# Side-chain substitutions in a minibinder modelled against a DUF4288 protein

The starting design was a 94-residue helical minibinder modelled against a DUF4288 domain-containing protein from Rhizobiaceae. All structures and binding effects were computed, not measured.

Target sequence: MQTAPTLTLYTYTTAANLGEARWNDRDRADQFFEDVESAKRDLLEVRDEIAEDDETGPTAICLERIETIPMTEAAILALLNDGVGAIVHRYEIIETIDVT

Starting design: GNKFSDDEKSIGFRIAVFISRILLKKMEKLIKKVKKSKDKKEKIKILKQLRKLLKILAKVLGSVKDKDNPIIKKLRRKMRKTTLYVDYFEAELQ

Predicted starting complex, target first:
Amino acid sequence: MQTAPTLTLYTYTTAANLGEARWNDRDRADQFFEDVESAKRDLLEVRDEIAEDDETGPTAICLERIETIPMTEAAILALLNDGVGAIVHRYEIIETIDVT
Amino acid sequence: GNKFSDDEKSIGFRIAVFISRILLKKMEKLIKKVKKSKDKKEKIKILKQLRKLLKILAKVLGSVKDKDNPIIKKLRRKMRKTTLYVDYFEAELQ
Repeated sequence: MQTAPTLTLYTYTTAANLGEARWNDRDRADQFFEDVESAKRDLLEVRDEIAEDDETGPTAICLERIETIPMTEAAILALLNDGVGAIVHRYEIIETIDVT
Repeated sequence: GNKFSDDEKSIGFRIAVFISRILLKKMEKLIKKVKKSKDKKEKIKILKQLRKLLKILAKVLGSVKDKDNPIIKKLRRKMRKTTLYVDYFEAELQ
């Protein structure tokens, strides 16, 4: 009987670089948030900082939700050895926010 | 912790913040170079350097025990901003 919990986590990225494929890079140091409100607040602060720069750069940022596989010992090892992509079960874009 | 333990942690904290600020300043200059460059090979070289610096910055910030400190949160936010720029420019080159 396995009853290890799944996790729901949030992050964001530029609309130019969407999708779970970016986590095939084991060395990415993305920031994940445990709730959507924290992720969106951080996103909006970064959006505002980018909007203060010149026009060259990200034009839209997407708020993303992932649901993990059950977080067993094997899942933890996969995360440590192969990266976030190895534990993602479901990936969704929940909102797109324009920089300006 | 006690006063002596806090002092040692505080010194390590100050070093991490100092190094993080230096790394972020360097990365801001490199982003500006990417923005101005018209040479795809130069952009790729600079973006690879930026990825290496981001990895170092993530390790420096990850070493800080006081994760909820507003200074650390702000530095992490600047790291995420830089990451968005790197992601954007790498996608643009493909």

Binder helix 3 formed most of the interface. Its R77, K78, R80 and K81 formed salt bridges with an acidic target helix bearing D42, E45, E49 and D53. Binder L84 rested on target strand residues Y12, T13, T14 and I61, while Y85 and Y88 covered the target loop at G57 and P58. From helices 1 and 2, K35 and K55 paired with target D54 and D27, respectively.

Each trial was built on, and compared with, the best design so far, called the current lead. Below, residues belong to the binder unless marked as the target's.

## Trial 1: R51I+R77Y

Variant R51I+R77Y gave a predicted loss of affinity and was discarded. In helix 2, isoleucine removed a positive charge near target R28 but made little contact. In helix 3, Y77 lay against target D42, E45 and V46 without arginine's salt bridge to E45. Relieving the apparent repulsion at position 51 was not enough to benefit this pair.

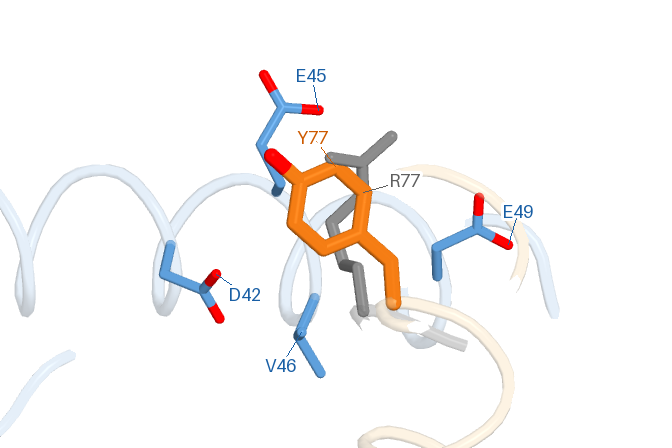
R77Y beside target D42, E45, V46 and E49, with the old side chain gray, the new one orange and target residues blue. These views use one predicted model apiece and draw its polar contacts as dashes; only those that persist from model to model count as bonds in the text.

## Trial 2: Y85K+Y88L

In the computational screen, Y85K+Y88L was predicted to weaken binding greatly. Y85 had packed against target I50, G57 and P58 and hydrogen-bonded to D53, whereas lysine offered only a salt bridge to D53. L88 still reached target G57 and P58. An ion pair probably could not replace the surface that the aromatic rings had covered.

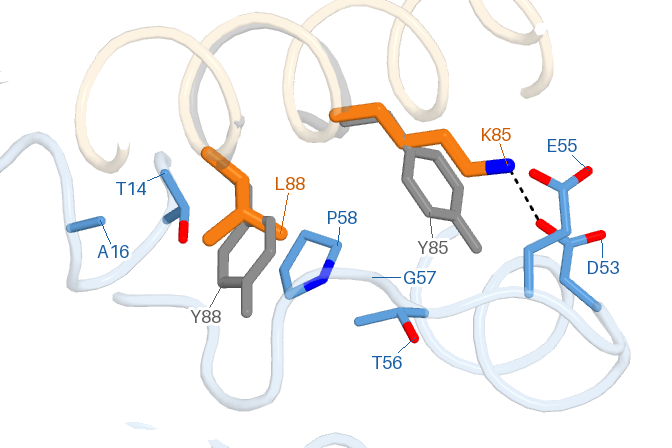
Y85K+Y88L with target D53 and loop residues E55 to P58.

## Trial 3: K35F+R76K

Modelled with the target, K35F+R76K seemed a weaker binder. F35 leaned on target E55 and T56 but gave up the salt bridge to D54. Position 76, in helix 3, only grazed target Q31 with either side chain, so the charge lost beside an acidic loop was the likelier cause.

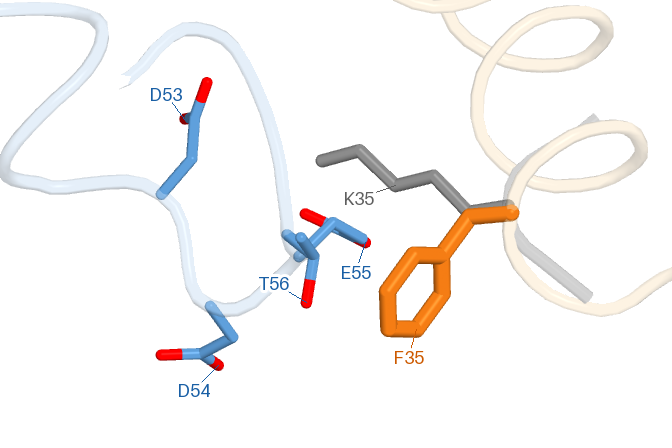
K35F beside target D53, D54, E55 and T56.

## Trial 4: K81N+A91R

The K81N+A91R mutant looked like a large step backward in predicted binding. K81 had lain along target E49 and I50 and paired with D53; the shorter, neutral asparagine made just a hydrogen bond to E49. Near the end of helix 3, R91 traded alanine's contact with target A16 for packing and a hydrogen bond at N17. This apparently did not make up for the lost lysine.

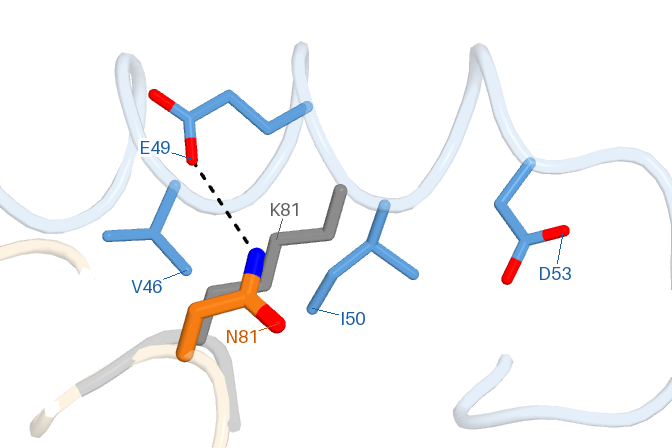
K81N facing target V46, E49, I50 and D53.

## Trial 5: R80W+Y85L

R80W+Y85L brought a large loss of predicted affinity. W80 kept a hydrogen bond to target Y12 and packed against Y12, R28 and D30, but lost arginine's links to Q31 and D42. L85 touched only target P58, and L84 lost contact with target I61. Either substitution could have contributed, although this result and trial 2 together suggested that Y85 mattered.

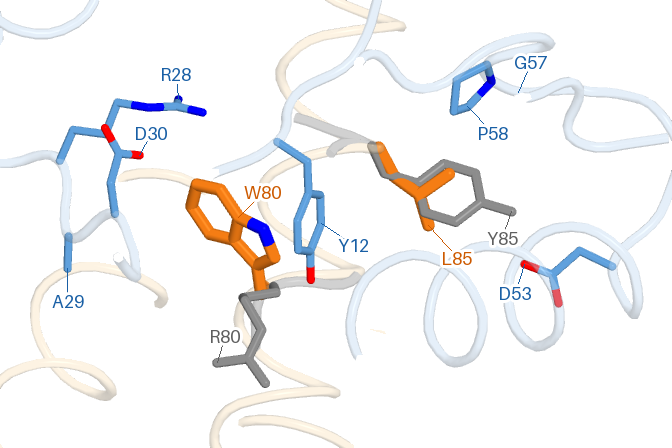
R80W+Y85L with target Y12, R28, A29, D30, D53, G57 and P58.

## Trial 6: K35L+Y88M

K35L+Y88M was predicted to weaken binding. L35 touched target E55 but, like phenylalanine, could not form a salt bridge. M88 preserved the contacts with target G57 and P58, although a flexible chain may cover this loop less well than a ring.

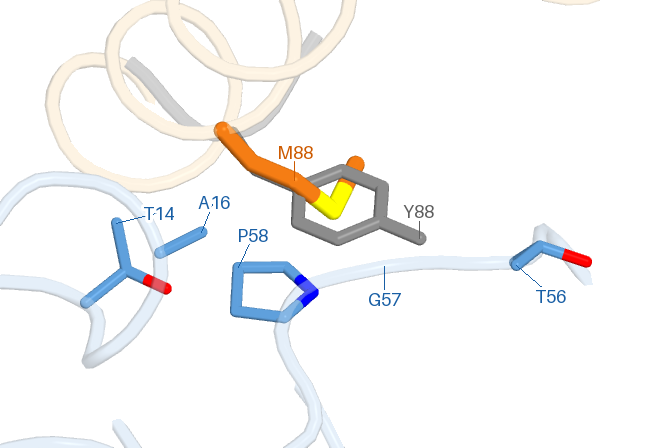
Y88M near target T14, A16, T56, G57 and P58.

## Trial 7: R76K+K81E

In the modelled complex, R76K+K81E appeared to bind far more weakly. K76 lost arginine's marginal contact with target Q31. E81 packed against target V46 and I50, but forfeited the D53 salt bridge and placed a negative charge beside E49. Charge reversal against the acidic helix was the most plausible explanation.

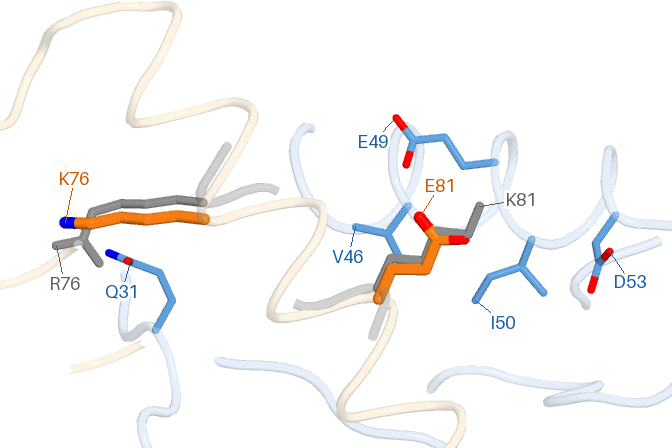
R76K+K81E with target Q31, V46, E49, I50 and D53.

## Trial 8: R80T+L84F

The R80T+L84F mutant looked like an improvement in predicted binding and became the current lead. F84 retained all of leucine's contacts, with target Y12, T13, T14 and I61, and added V46. T80 packed against target Y12 and V46, giving up arginine's hydrogen bonds and its salt bridge to D42, which R77 took over in place of E45. A compact residue beside a larger ring may have fitted this largely nonpolar patch better, but neither substitution was tested alone.

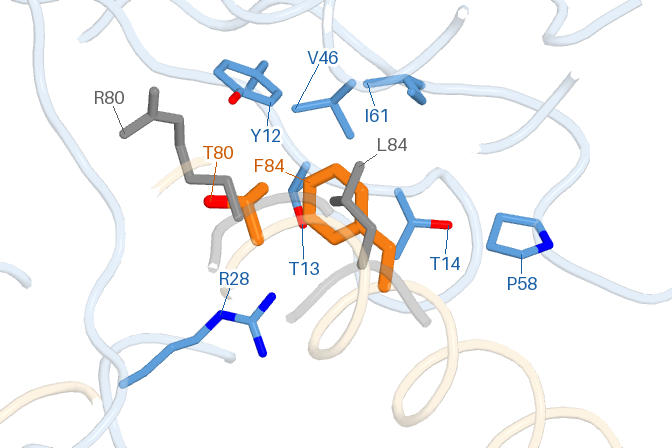
R80T+L84F among target Y12, T13, T14, R28, V46, P58 and I61.

## Trial 9: F84N+Y88L

Variant F84N+Y88L gave a large predicted loss of affinity. The model could no longer place the binder reliably, so no new contacts could be assigned. Removing two aromatic rings, one in favor of a small polar group, probably stripped away too much nonpolar packing.

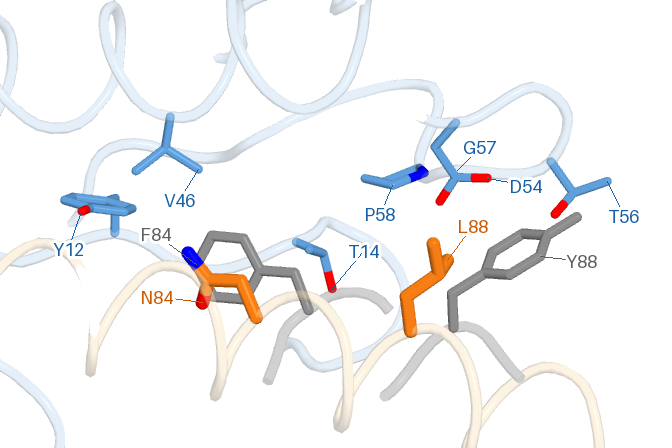
F84N+Y88L with target Y12, T14, V46, D54, T56, G57 and P58, in an uncertain pose.

## Trial 10: R51Q+F89I

Computation predicted weaker binding for R51Q+F89I. Glutamine removed the like charge near target R28, and isoleucine lost the packing of F89 against target T56. Neither new residue made a persistent contact, so the pair gained nothing directly in return.

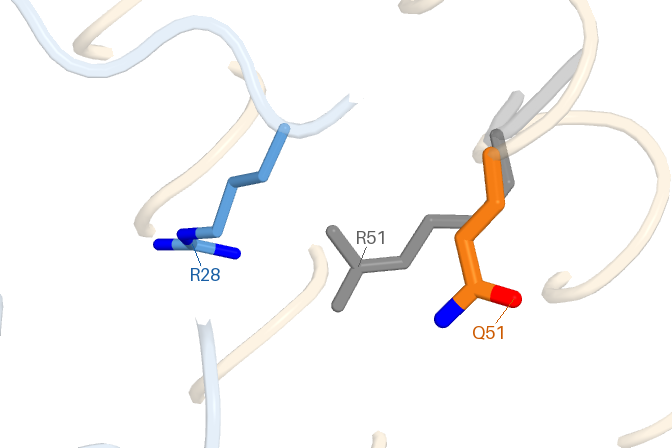
R51Q near target R28.

## Trial 11: K55D+F89L

The modelled K55D+F89L variant was seemingly a weaker binder. Aspartate remained against target D27, turning a salt bridge into a like-charge encounter, which was probably unfavorable. L89 also failed to hold phenylalanine's contact with target T56.

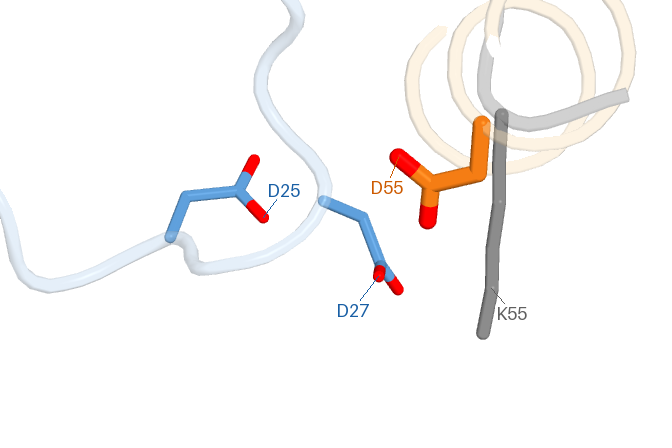
K55D beside target D25 and D27.

## Trial 12: R76E+F84I

R76E+F84I looked like a step backward in the predictions. E76 lost the hydrogen bond that R76 made to target Q31 in the current lead. I84 reached only target Y12 and P58, leaving T13, T14, V46 and I61. Hydrophobicity alone seemed insufficient here, as the branched side chain did not span the patch.

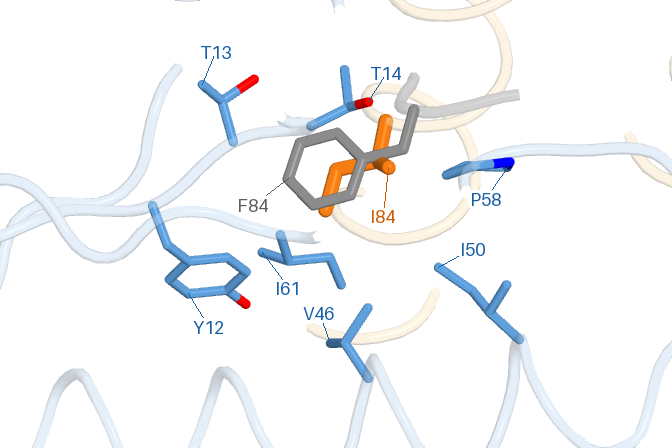
F84I among target Y12, T13, T14, V46, I50, P58 and I61.

## Trial 13: K35R+R77I

Variant K35R+R77I gave a predicted gain in affinity and became the current lead, retaining T80 and F84. R35 exchanged lysine's salt bridge to target D54 for one to E55 and hydrogen-bonded to the T56 backbone. I77 kept the packing on target E45 and V46 but lost the contacts with D42. Meanwhile K73, R76 and K81 gained salt bridges to target E45, D42 and E49, respectively. Position 77 could apparently be nonpolar when its neighbors met the acids, although the two substitutions' contributions were not separated.

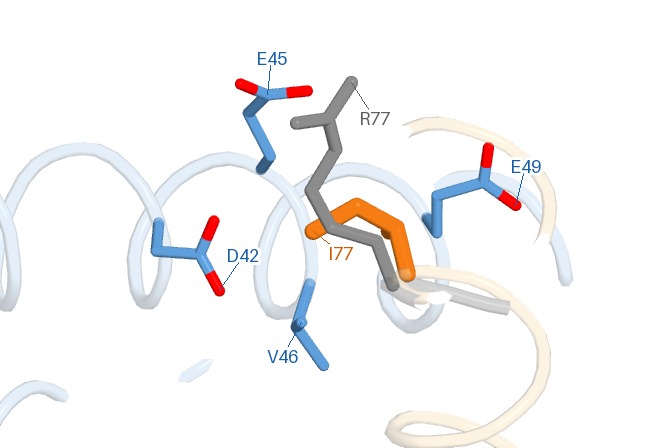
R77I against target D42, E45, V46 and E49.

## Trial 14: R51M+I77A

In the screen, R51M+I77A was predicted to weaken binding. M51 left the vicinity of target R28 without forming a lasting contact. A77 touched target E45 but no longer V46, and the salt bridges of K73 and R76 disappeared. The bulk of isoleucine may have helped to seat this part of helix 3.

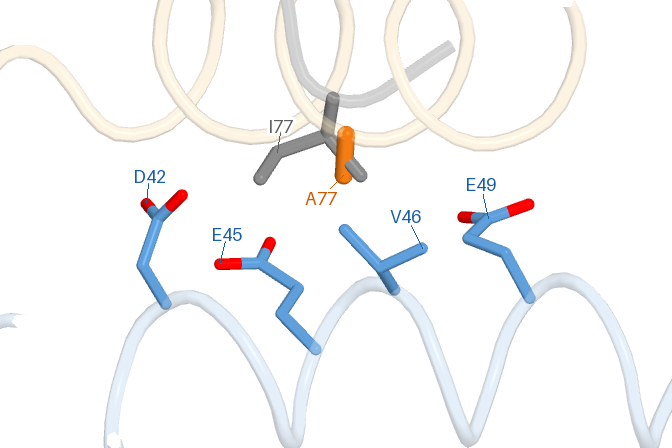
I77A facing target D42, E45, V46 and E49.

## Trial 15: K48E+I71L

As modelled, K48E+I71L seemed no different as a binder and was not carried forward. Neither position 48 in helix 2 nor position 71 in helix 3 held a contact with the target, before or after. The salt bridge between R35 and target E55 was lost without evident cost.

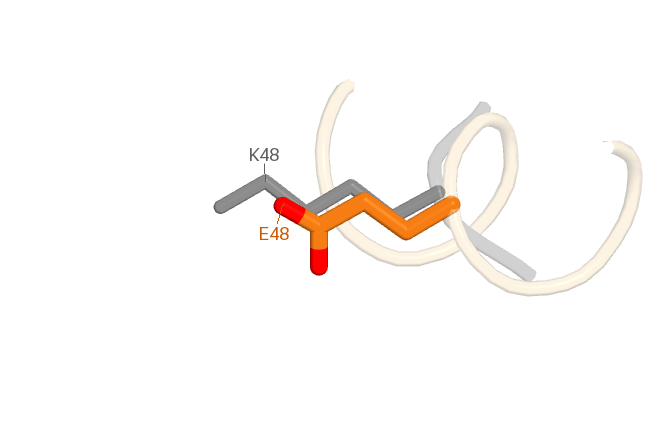
K48E, with no target residue close enough to be drawn.

## Trial 16: I71K+K73Q

The I71K+K73Q mutant looked like a setback for predicted binding. Position 71 stayed out of contact, while neutral Q73 lost the salt bridge to target E45 and only brushed D42. The hydrogen bond from D87 to target N17 also disappeared. Position 73 was the likelier source of the loss.

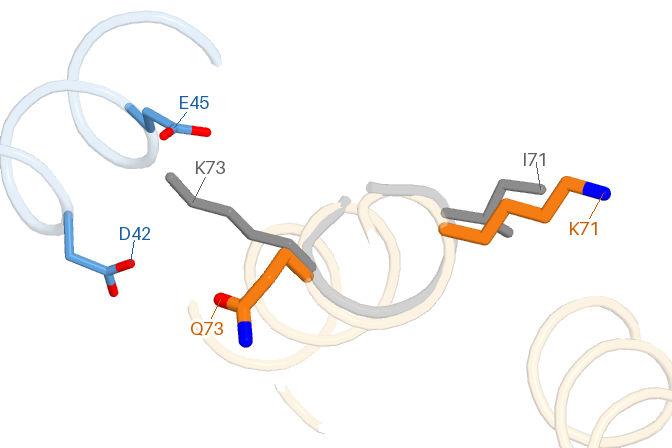
I71K+K73Q with target D42 and E45.

## Trial 17: I11Y+K29R

I11Y+K29R left predicted affinity about level, and the current lead was kept. Both helix 1 positions lacked sustained target contacts with either side chain, consistent with the neutral result.

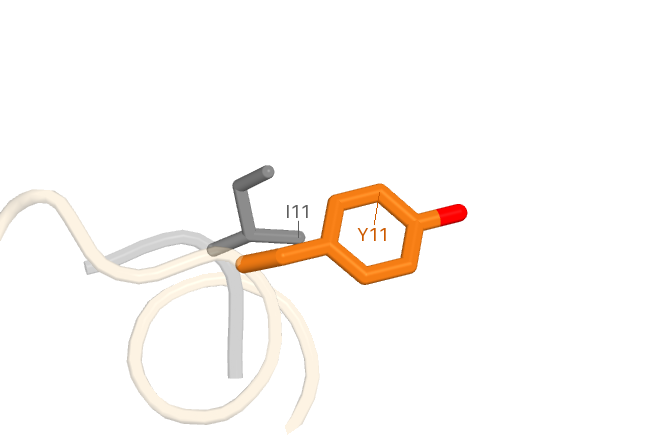
I11Y, with no target residue within drawing range.

## Trial 18: A58M+K73Q

A58M+K73Q was predicted to weaken binding. In helix 2, alanine had hardly reached target A29, whereas methionine packed against R28 and A29. Q73 again lost the salt bridge to target E45, and D87 its hydrogen bond to target N17. The repeated decline with a different partner substitution suggested that the charge of K73 mattered.

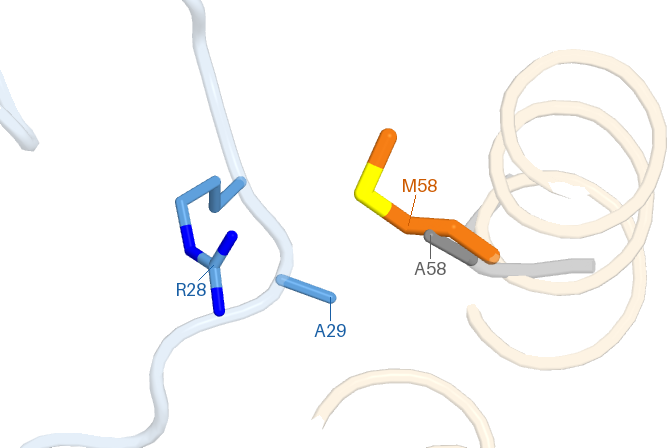
A58M beside target R28 and A29.

## Final design and interface preferences

The best design came from trial 13 and carried K35R+R77I+R80T+L84F. It was predicted to bind far better than the starting design, with a confidently modelled interface.

Final design: GNKFSDDEKSIGFRIAVFISRILLKKMEKLIKKVRKSKDKKEKIKILKQLRKLLKILAKVLGSVKDKDNPIIKKLRIKMTKTTFYVDYFEAELQ

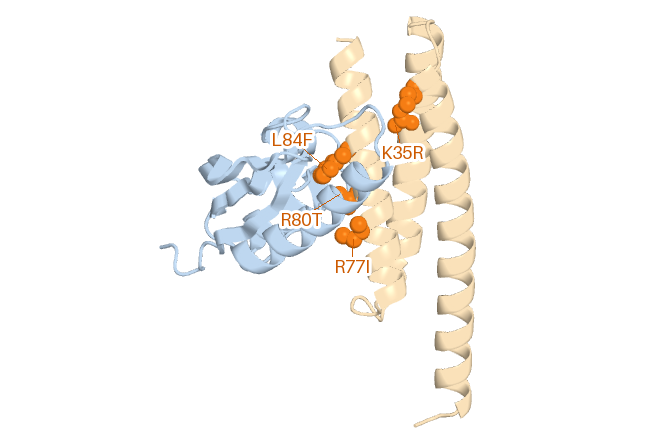
The final complex, with the target pale blue, the binder pale orange and side chains that differ from the start as orange spheres.

The predictions favored a nonpolar center on helix 3: phenylalanine at 84 spanning the target strands and V46, compact threonine at 80, and isoleucine at 77. They also favored tyrosines at 85 and 88 over target G57 and P58, with Y85 hydrogen-bonding to D53. Around this center, the favored residues were basic: K73, R76, K78 and K81 along the acidic target helix, and R35 and K55 at target E55 and D27. D87 supplied the opposite charge for target R28.

The predictions disfavored neutralizing or reversing the charges at 35, 55, 73 and 81, replacing the rings at 84, 85 and 88 with nonaromatic side chains, and shrinking position 77 to alanine. No variant replacing R51 improved, despite the like charge of target R28 nearby, and pairs of substitutions away from the interface offered no predicted gain. Because substitutions were always paired, these single-position preferences remain inferences.